Side-chain swaps in an antibody Fv against a DUF1076 protein

The starting design is an antibody Fv that sits with both its heavy chain (HC) and light chain (LC) against a DUF1076 domain-containing protein from Enterobacteriaceae. Nothing here is measured: the structures and the effects on binding all come from a predictive model. Numbering runs sequentially along each chain, not by an antibody scheme.

Target: MPGLISYVSSASFVNEMMELRQQVMEGQIGGFLLGGERVRVSYMPDTGRFLAESEGRGRVYAELLNIAFNDGVNVLRNRILSALPGMGGRNSLQEKISECAFTVDIEKLQCPGDALQCPITLEQPENGVFIKNSGNSAVCTLFDSVSFSHLVREGGVHPLTRETITPSMIVKPEDCIFDSSKGNFIIKDG

Starting Fv: VH: QVQLQQSGAELVKPGASVKISCKASGVTFTSSNFNWVKQRPGKGLEWIGQIIPLTGITNYNGKFKGKATLTADKSSSTAYMQLSSLSSEDSAVYFCARGLSDKGGPGTGYWGQGTSVTVSS VL: DIQMTQTTSSLSASLGDRVTISCRASQDTFELLNWYQQKPDGTVKLLIYYAKKLQSGVPSRFSGSGSGTDYSLTISNLEQEDIATYFCQQLNKLPRTFGGGTKLEIK

Co-folded model of the target and the binder:
Amino acid sequence: MPGLISYVSSASFVNEMMELRQQVMEGQIGGFLLGGERVRVSYMPDTGRFLAESEGRGRVYAELLNIAFNDGVNVLRNRILSALPGMGGRNSLQEKISECAFTVDIEKLQCPGDALQCPITLEQPENGVFIKNSGNSAVCTLFDSVSFSHLVREGGVHPLTRETITPSMIVKPEDCIFDSSKGNFIIKDG
Amino acid sequence: QVQLQQSGAELVKPGASVKISCKASGVTFTSSNFNWVKQRPGKGLEWIGQIIPLTGITNYNGKFKGKATLTADKSSSTAYMQLSSLSSEDSAVYFCARGLSDKGGPGTGYWGQGTSVTVSS
Amino acid sequence: DIQMTQTTSSLSASLGDRVTISCRASQDTFELLNWYQQKPDGTVKLLIYYAKKLQSGVPSRFSGSGSGTDYSLTISNLEQEDIATYFCQQLNKLPRTFGGGTKLEIK
Repeated sequence: MPGLISYVSSASFVNEMMELRQQVMEGQIGGFLLGGERVRVSYMPDTGRFLAESEGRGRVYAELLNIAFNDGVNVLRNRILSALPGMGGRNSLQEKISECAFTVDIEKLQCPGDALQCPITLEQPENGVFIKNSGNSAVCTLFDSVSFSHLVREGGVHPLTRETITPSMIVKPEDCIFDSSKGNFIIKDG
Repeated sequence: QVQLQQSGAELVKPGASVKISCKASGVTFTSSNFNWVKQRPGKGLEWIGQIIPLTGITNYNGKFKGKATLTADKSSSTAYMQLSSLSSEDSAVYFCARGLSDKGGPGTGYWGQGTSVTVSS
Repeated sequence: DIQMTQTTSSLSASLGDRVTISCRASQDTFELLNWYQQKPDGTVKLLIYYAKKLQSGVPSRFSGSGSGTDYSLTISNLEQEDIATYFCQQLNKLPRTFGGGTKLEIK
């Protein structure tokens, strides 16, 4: 089964943005509501660029569209994540990721194959890292280590829980085991 | 300095076709869209359609699908509209206009002088 | 189709007057609305784009206002050269419909 993050938001959001971008490029629509705010978007054929405009509170949504339509939806996501407050300690997070990263071996993890799908990449990682779903949870999720390191560098939050990522949430593979009754990886109790 | 020069008046018989030209100068032809507008004597303006010369994308008012065909020739900086199967209802002045969908700026909102088409029964 | 209504088809005013021409859309146009002037000789030019922005070369006595479905063109200090028919046009959705026009005459 696809990962939970792909179900909840990113694929339908991406598809909707790409459809809207195409409609604007073709001249089908120029104004609409985004987040309850009124925005206008035009396309300039000679540069291949879009210009989104709005007033007041809508200016934030216009800037988001300028990034999404000109630079890419993934670039928008990364810039939003990097602007979030509380991203202090990113260097210590990078050190912890490097410390806890490992080469994924399907035979050693003894879990169903869909438990190995990274929520960011939607693929099985070759090099992974286990991240607790929250600071108070024993449940952890396997991520691609490179993709998770990039998320942290850009100041992002936990993709599944949207909580601030802390060093204590990044755990070593020997501390995790798959719990078939819960259908999740969990921290071993020692 | 921006000019849209349209072709001359046409007197045609019912059932014929006519092709109206709109030559742009003083602007980059492919940097905008070109629109066609109908005005019957003593009446208001009616949007026929648009073409984006860079991509060839056209959009038509549904009332003019099958009646009007929009093309553009980048090498001559000229937009064209062909009207087919003419009837007395097609007797009007036809305008081309540049950049009606644009955000403003140089060369936006310029109109040609109009081309009179008279369909005599 | 978005219908554009200019309820006043003809308007008479004196030189120096302040004149307001109304345009109503059947749906929100998101300020994607232009105003055009058509002189008696048939020539057409853009006055106002995006509801409020003055086109280059247009006298500052012209201004636009409104949002959503209700828009206005205002001419202050009316001059003889302002004898014309004024059209609004919405640019949000296809077809890019025009209002019916408002003919302005000087008393």

In CDR-L1, LC D28 forms a salt bridge with target R38, and LC E31 with target R38 and R40. LC F30 lies on the target strand at G31, F32 and L33, and LC L32 rests against target G30 and R40. CDR-L3 follows the target's G27 to G31 stretch, while HC I52 and L54 meet target P45. Each candidate is compared with the baseline, the best design so far.

The first candidate, HC I57->R / LC Y50->D, is predicted to improve binding. In CDR-H2, the isoleucine only grazes E26 on the target's helix, whereas arginine lies along it and forms a salt bridge. LC 50 goes from brushing target S42 to no stable contact, and HC N59 loses its hydrogen bonds. The new charge pair is a plausible cause, though the swaps are not separated. Both enter the baseline.

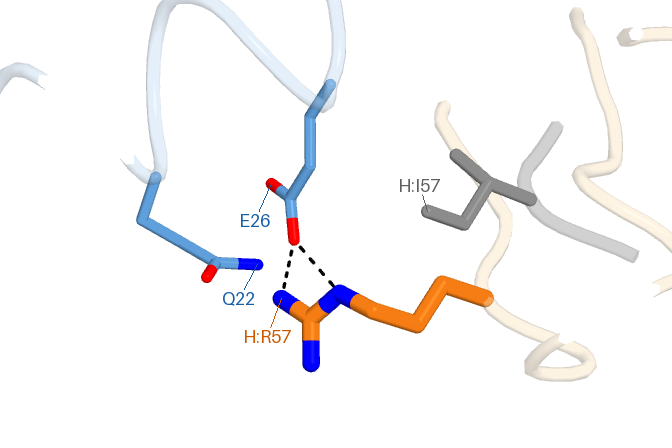
HC I57->R near target Q22 and E26, with the old side chain gray, the new one orange and target residues blue. Each close-up shows one of several predicted models, with close polar atoms joined by dashes; the description keeps to bonds found in a majority of the models.

LC D28->Q / L32->S is far less likely to bind, by the model. No reliable pose emerges. Glutamine lacks the charge that paired with target R38, and serine lacks the bulk that covered target G30 and R40. Either loss could be responsible.

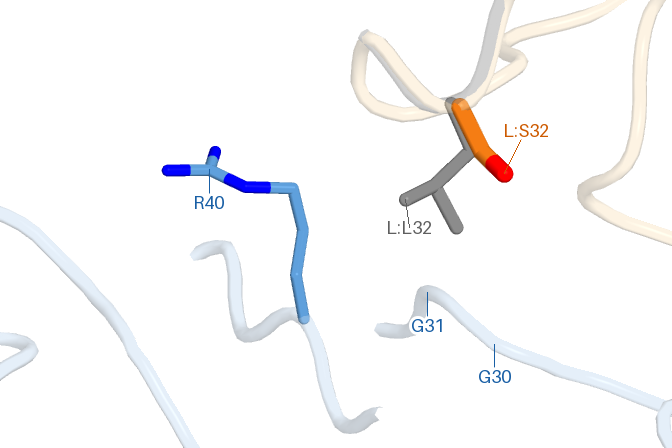
LC L32->S laid onto the earlier pose, with target G30, G31 and R40.

HC I52->R leaves predicted binding about unchanged. This CDR-H2 isoleucine now only skims target M25 and E26, and arginine reaches the M25 backbone with a hydrogen bond. That is evidently too little to matter alone, and the baseline stays.

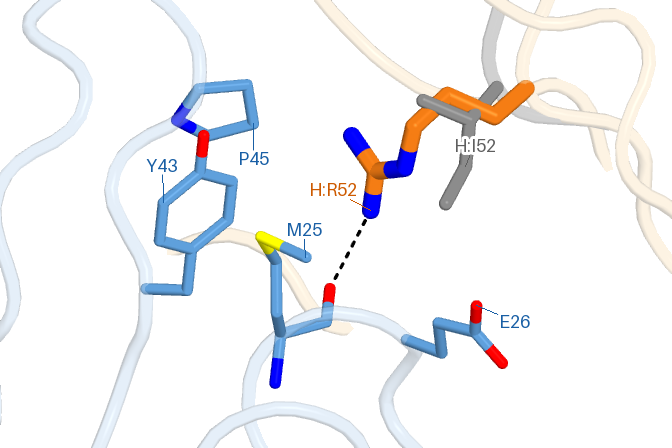
HC I52->R with target M25, E26, Y43 and P45.

HC I52->R / LC K93->R is superior by the score. HC R52 again bonds to the target M25 backbone and also leans on target Y43. In CDR-L3, the lysine hardly meets target Q28 and I29, but arginine packs against I29 and hydrogen-bonds to the target G31 backbone, a job that suits its broad guanidinium group. Since HC R52 alone is neutral, LC R93 or the combination probably supplies the gain. Both are carried forward.

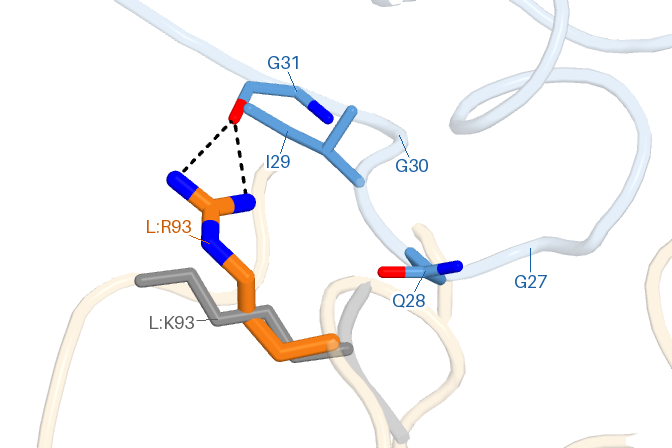
LC K93->R beside target G27 through G31.

With HC R52->D / D102->T, the candidate is about as likely to bind as the baseline, by the model. HC 52 gives up target M25 and Y43 for a faint touch on P45, while HC 102 in CDR-H3 trades target P45 for S42. Tolerating a charge reversal suggests HC R52 is dispensable, unless the threonine compensates. Neither swap is kept.

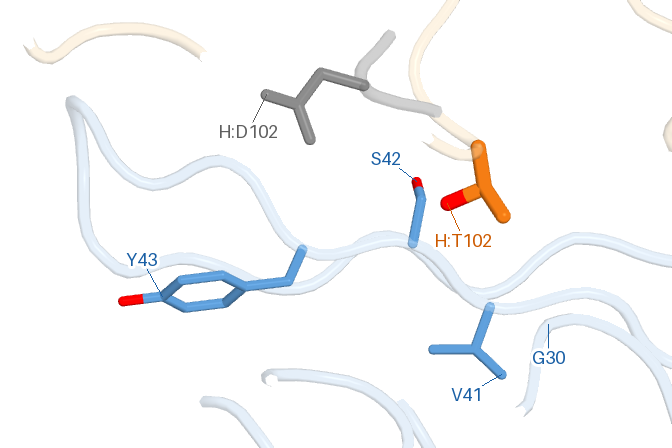
HC D102->T with target G30, V41, S42 and Y43, the old binder laid onto the new pose.

HC S31->Y / LC L32->F is predicted to impair binding. In CDR-H1, tyrosine presses on target P45 and D46, which serine only brushes, and LC F32 covers target G30 and R40 as leucine does. The pose shifts, and target contacts from HC Q50, D102 and G105 disappear. This pair alone cannot show which ring is responsible.

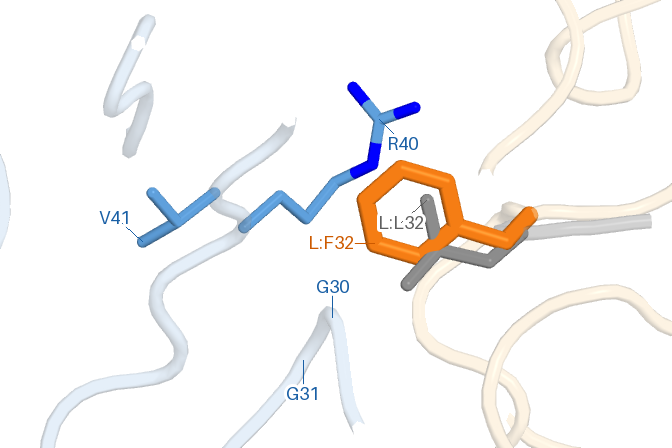
LC L32->F with target G30, G31, R40 and V41.

The CDR-H3 pair HC S101->A / G105->S comes out level by the score and is not kept. HC 101 moves its light touch from target G27 and S42 to M44, P45 and D46. HC 105 loses its backbone hydrogen bond to target D46, and HC D102 and K103 lose their packing, so these contacts seem to contribute little.

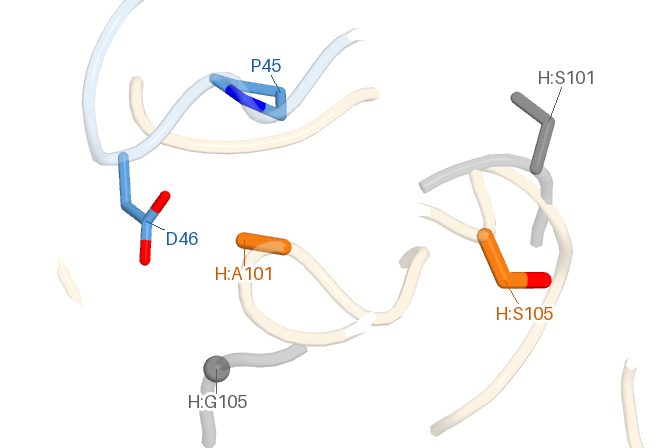
HC S101->A / G105->S with target P45 and D46, the old binder laid onto the new pose.

HC S31->V makes binding less likely, by the model. Valine packs against target P45 more closely than serine, but the pose moves and HC D102 and G105 again let go of target P45 and D46. Extra bulk here may displace the Fv.

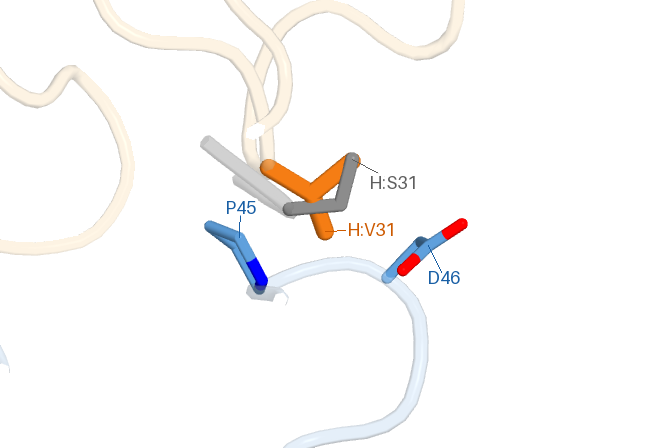
HC S31->V next to target P45 and D46.

LC D28->N / F30->V is far inferior by the score, and the model cannot settle on a pose. Asparagine resembles aspartate but has no charge to offer target R38. Valine is much smaller than the ring that spans target G31, F32, R38 and R40. The two effects cannot be told apart.

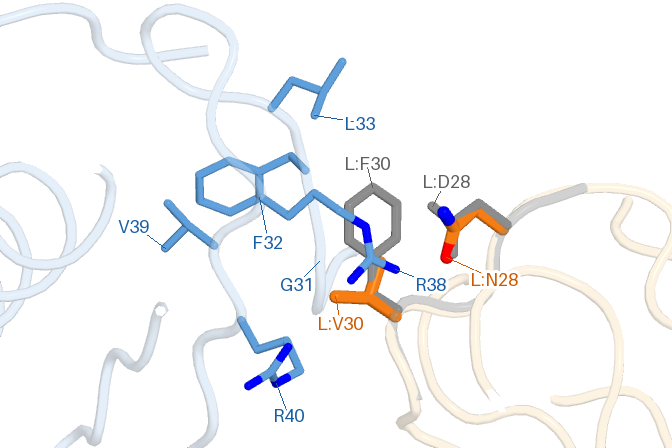
LC D28->N / F30->V laid onto the earlier pose, with target G31, F32, L33, R38, V39 and R40.

LC E31->A is predicted to impair binding. The glutamate's salt bridges to target R38 and R40 give way to a slight touch on R40, and LC K53 ends up near that same arginine, positive against positive. This basic patch appears to need an acidic partner, and new contact between LC R96 and target G27 does not compensate.

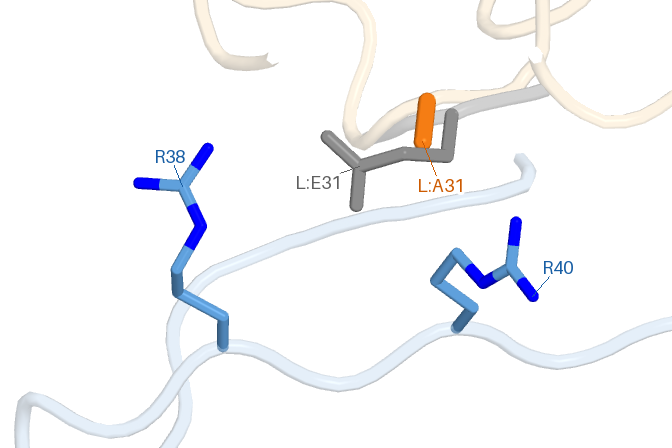
LC E31->A facing target R38 and R40.

On its own, LC L32->F is predicted to improve binding, and it joins the baseline. Like leucine, it covers target G30 and R40, but a flat ring may fit better against glycine and arginine. Its neighbours adjust: LC D50 takes over the salt bridge to target R40 from LC E31, and LC F30 exchanges packing on R40 for a backbone hydrogen bond. This points to HC Y31 as the liability in the earlier pair.

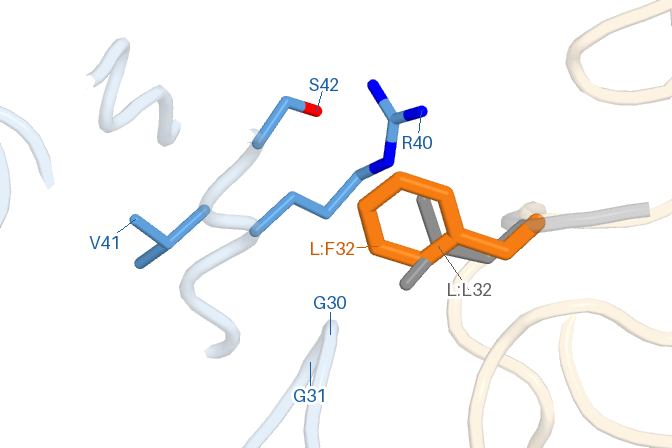
LC L32->F with target G30, G31, R40, V41 and S42.

HC R52->S / LC F32->S is inferior by the score. Neither serine holds a lasting contact, so the arginine's grip on target M25 and E26 goes, along with the ring's cover of target G30 and R40. Given the earlier tolerance at HC 52, the lost ring is the likelier cause.

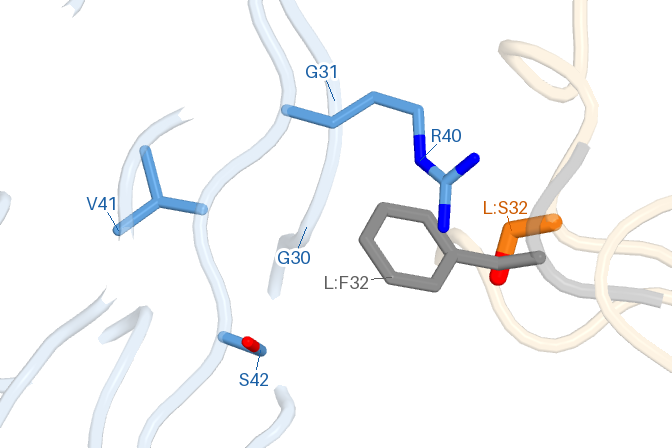
LC F32->S with target G30, G31, R40, V41 and S42.

On the current baseline, HC S31->V is predicted to impair binding severely. Valine now presses on target D46, the pose shifts again, and LC R93 loses its hydrogen bond to target G31. New backbone contacts for HC K103 and LC N92 do not rescue it. A small addition in CDR-H1 seems able to disturb even the other chain.

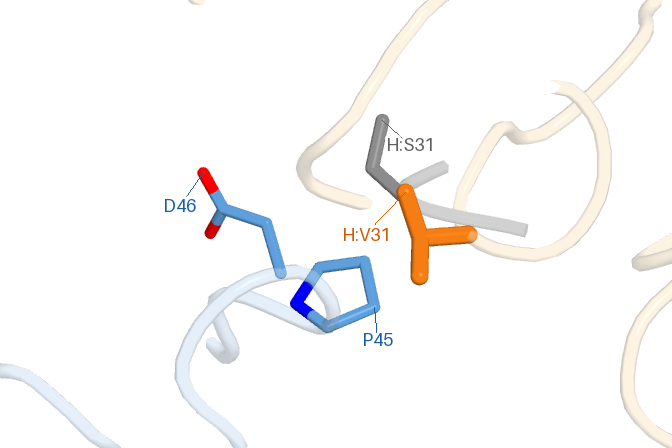
HC S31->V beside target P45 and D46.

The model finds LC E31->Q / L94->S less likely to bind. LC 31 exchanges its salt bridge with target R38 for a backbone hydrogen bond to R40. In CDR-L3, serine keeps leucine's contact with target Q28 and adds a backbone hydrogen bond, but loses target G27. HC Q50 and R57 also loosen on target E26. The missing charge fits the alanine result, though either swap may contribute.

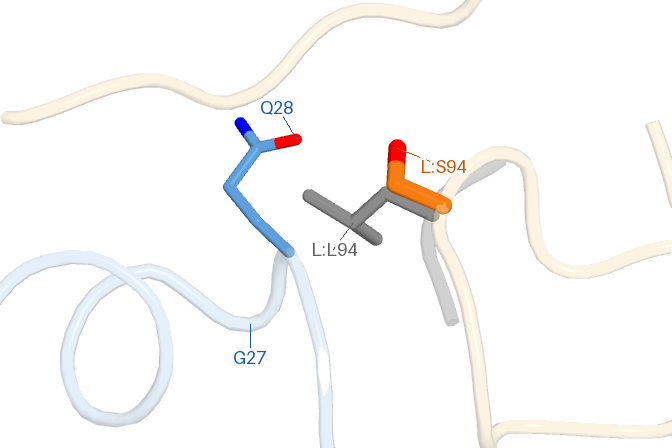
LC L94->S with target G27 and Q28, the old binder laid onto the new pose.

LC E31->A / R96->K is inferior by the score. Alanine again forfeits the pairing with target R38, and the shorter lysine in CDR-L3 only grazes target G27, whose backbone the arginine hydrogen-bonds. Alanine alone hurt an earlier baseline, so the lysine's own cost is unclear.

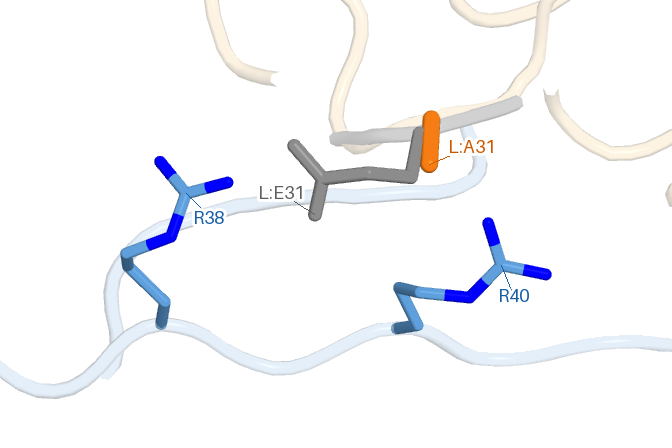
LC E31->A near target R38 and R40.

HC S31->K / LC E31->Q is much less likely to bind, by the model. Lysine packs against target D46, more closely than serine but without a salt bridge, and glutamine drops target R38 and only skims R40. HC Q50 and R57 again lose contacts with target E26. Added bulk and lost charge may both be at work.

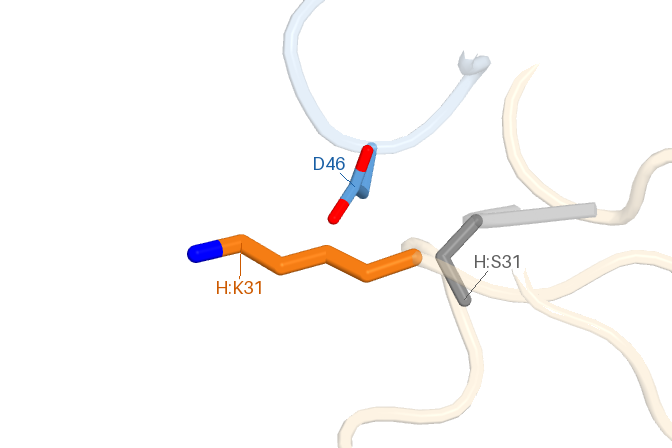
HC S31->K beside target D46.

The best design overall carries HC I52->R / I57->R and LC L32->F / Y50->D / K93->R. It is far superior to the start by the score, although the model is only moderately confident in its interface.

Final Fv: VH: QVQLQQSGAELVKPGASVKISCKASGVTFTSSNFNWVKQRPGKGLEWIGQIRPLTGRTNYNGKFKGKATLTADKSSSTAYMQLSSLSSEDSAVYFCARGLSDKGGPGTGYWGQGTSVTVSS VL: DIQMTQTTSSLSASLGDRVTISCRASQDTFEFLNWYQQKPDGTVKLLIYDAKKLQSGVPSRFSGSGSGTDYSLTISNLEQEDIATYFCQQLNRLPRTFGGGTKLEIK

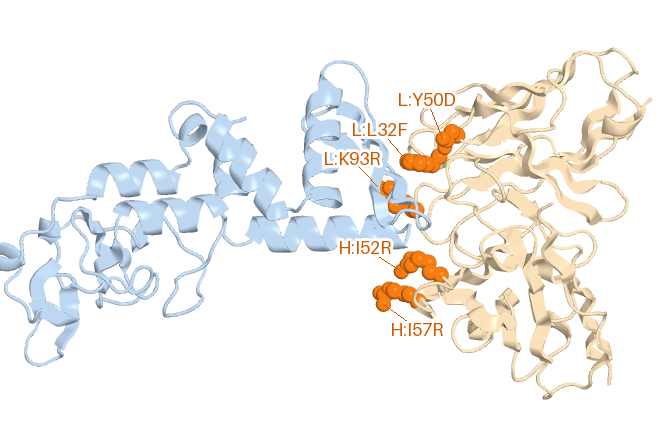
The final complex, target pale blue and Fv pale orange, with side chains that differ from the start as orange spheres.

For this target, the predictions favor acidic residues facing R38 and R40, with aromatic rings alongside. LC E31 has direct support and LC F32 is preferred to leucine, while LC D28, F30 and D50 are supported only by paired swaps and their contacts. The target's exposed backbone from G27 to G31 suits hydrogen-bond donors, as at LC N92, R93 and R96. Target E26 appears to welcome arginine at HC 57, whereas HC 52 and the tested CDR-H3 positions look more forgiving.

The predictions argue against neutralizing the CDR-L1 acids, shrinking LC 30 or 32, or enlarging HC S31 beside target P45 and D46. Every candidate with a bigger residue at HC 31 makes closer contact there, yet is predicted to bind worse.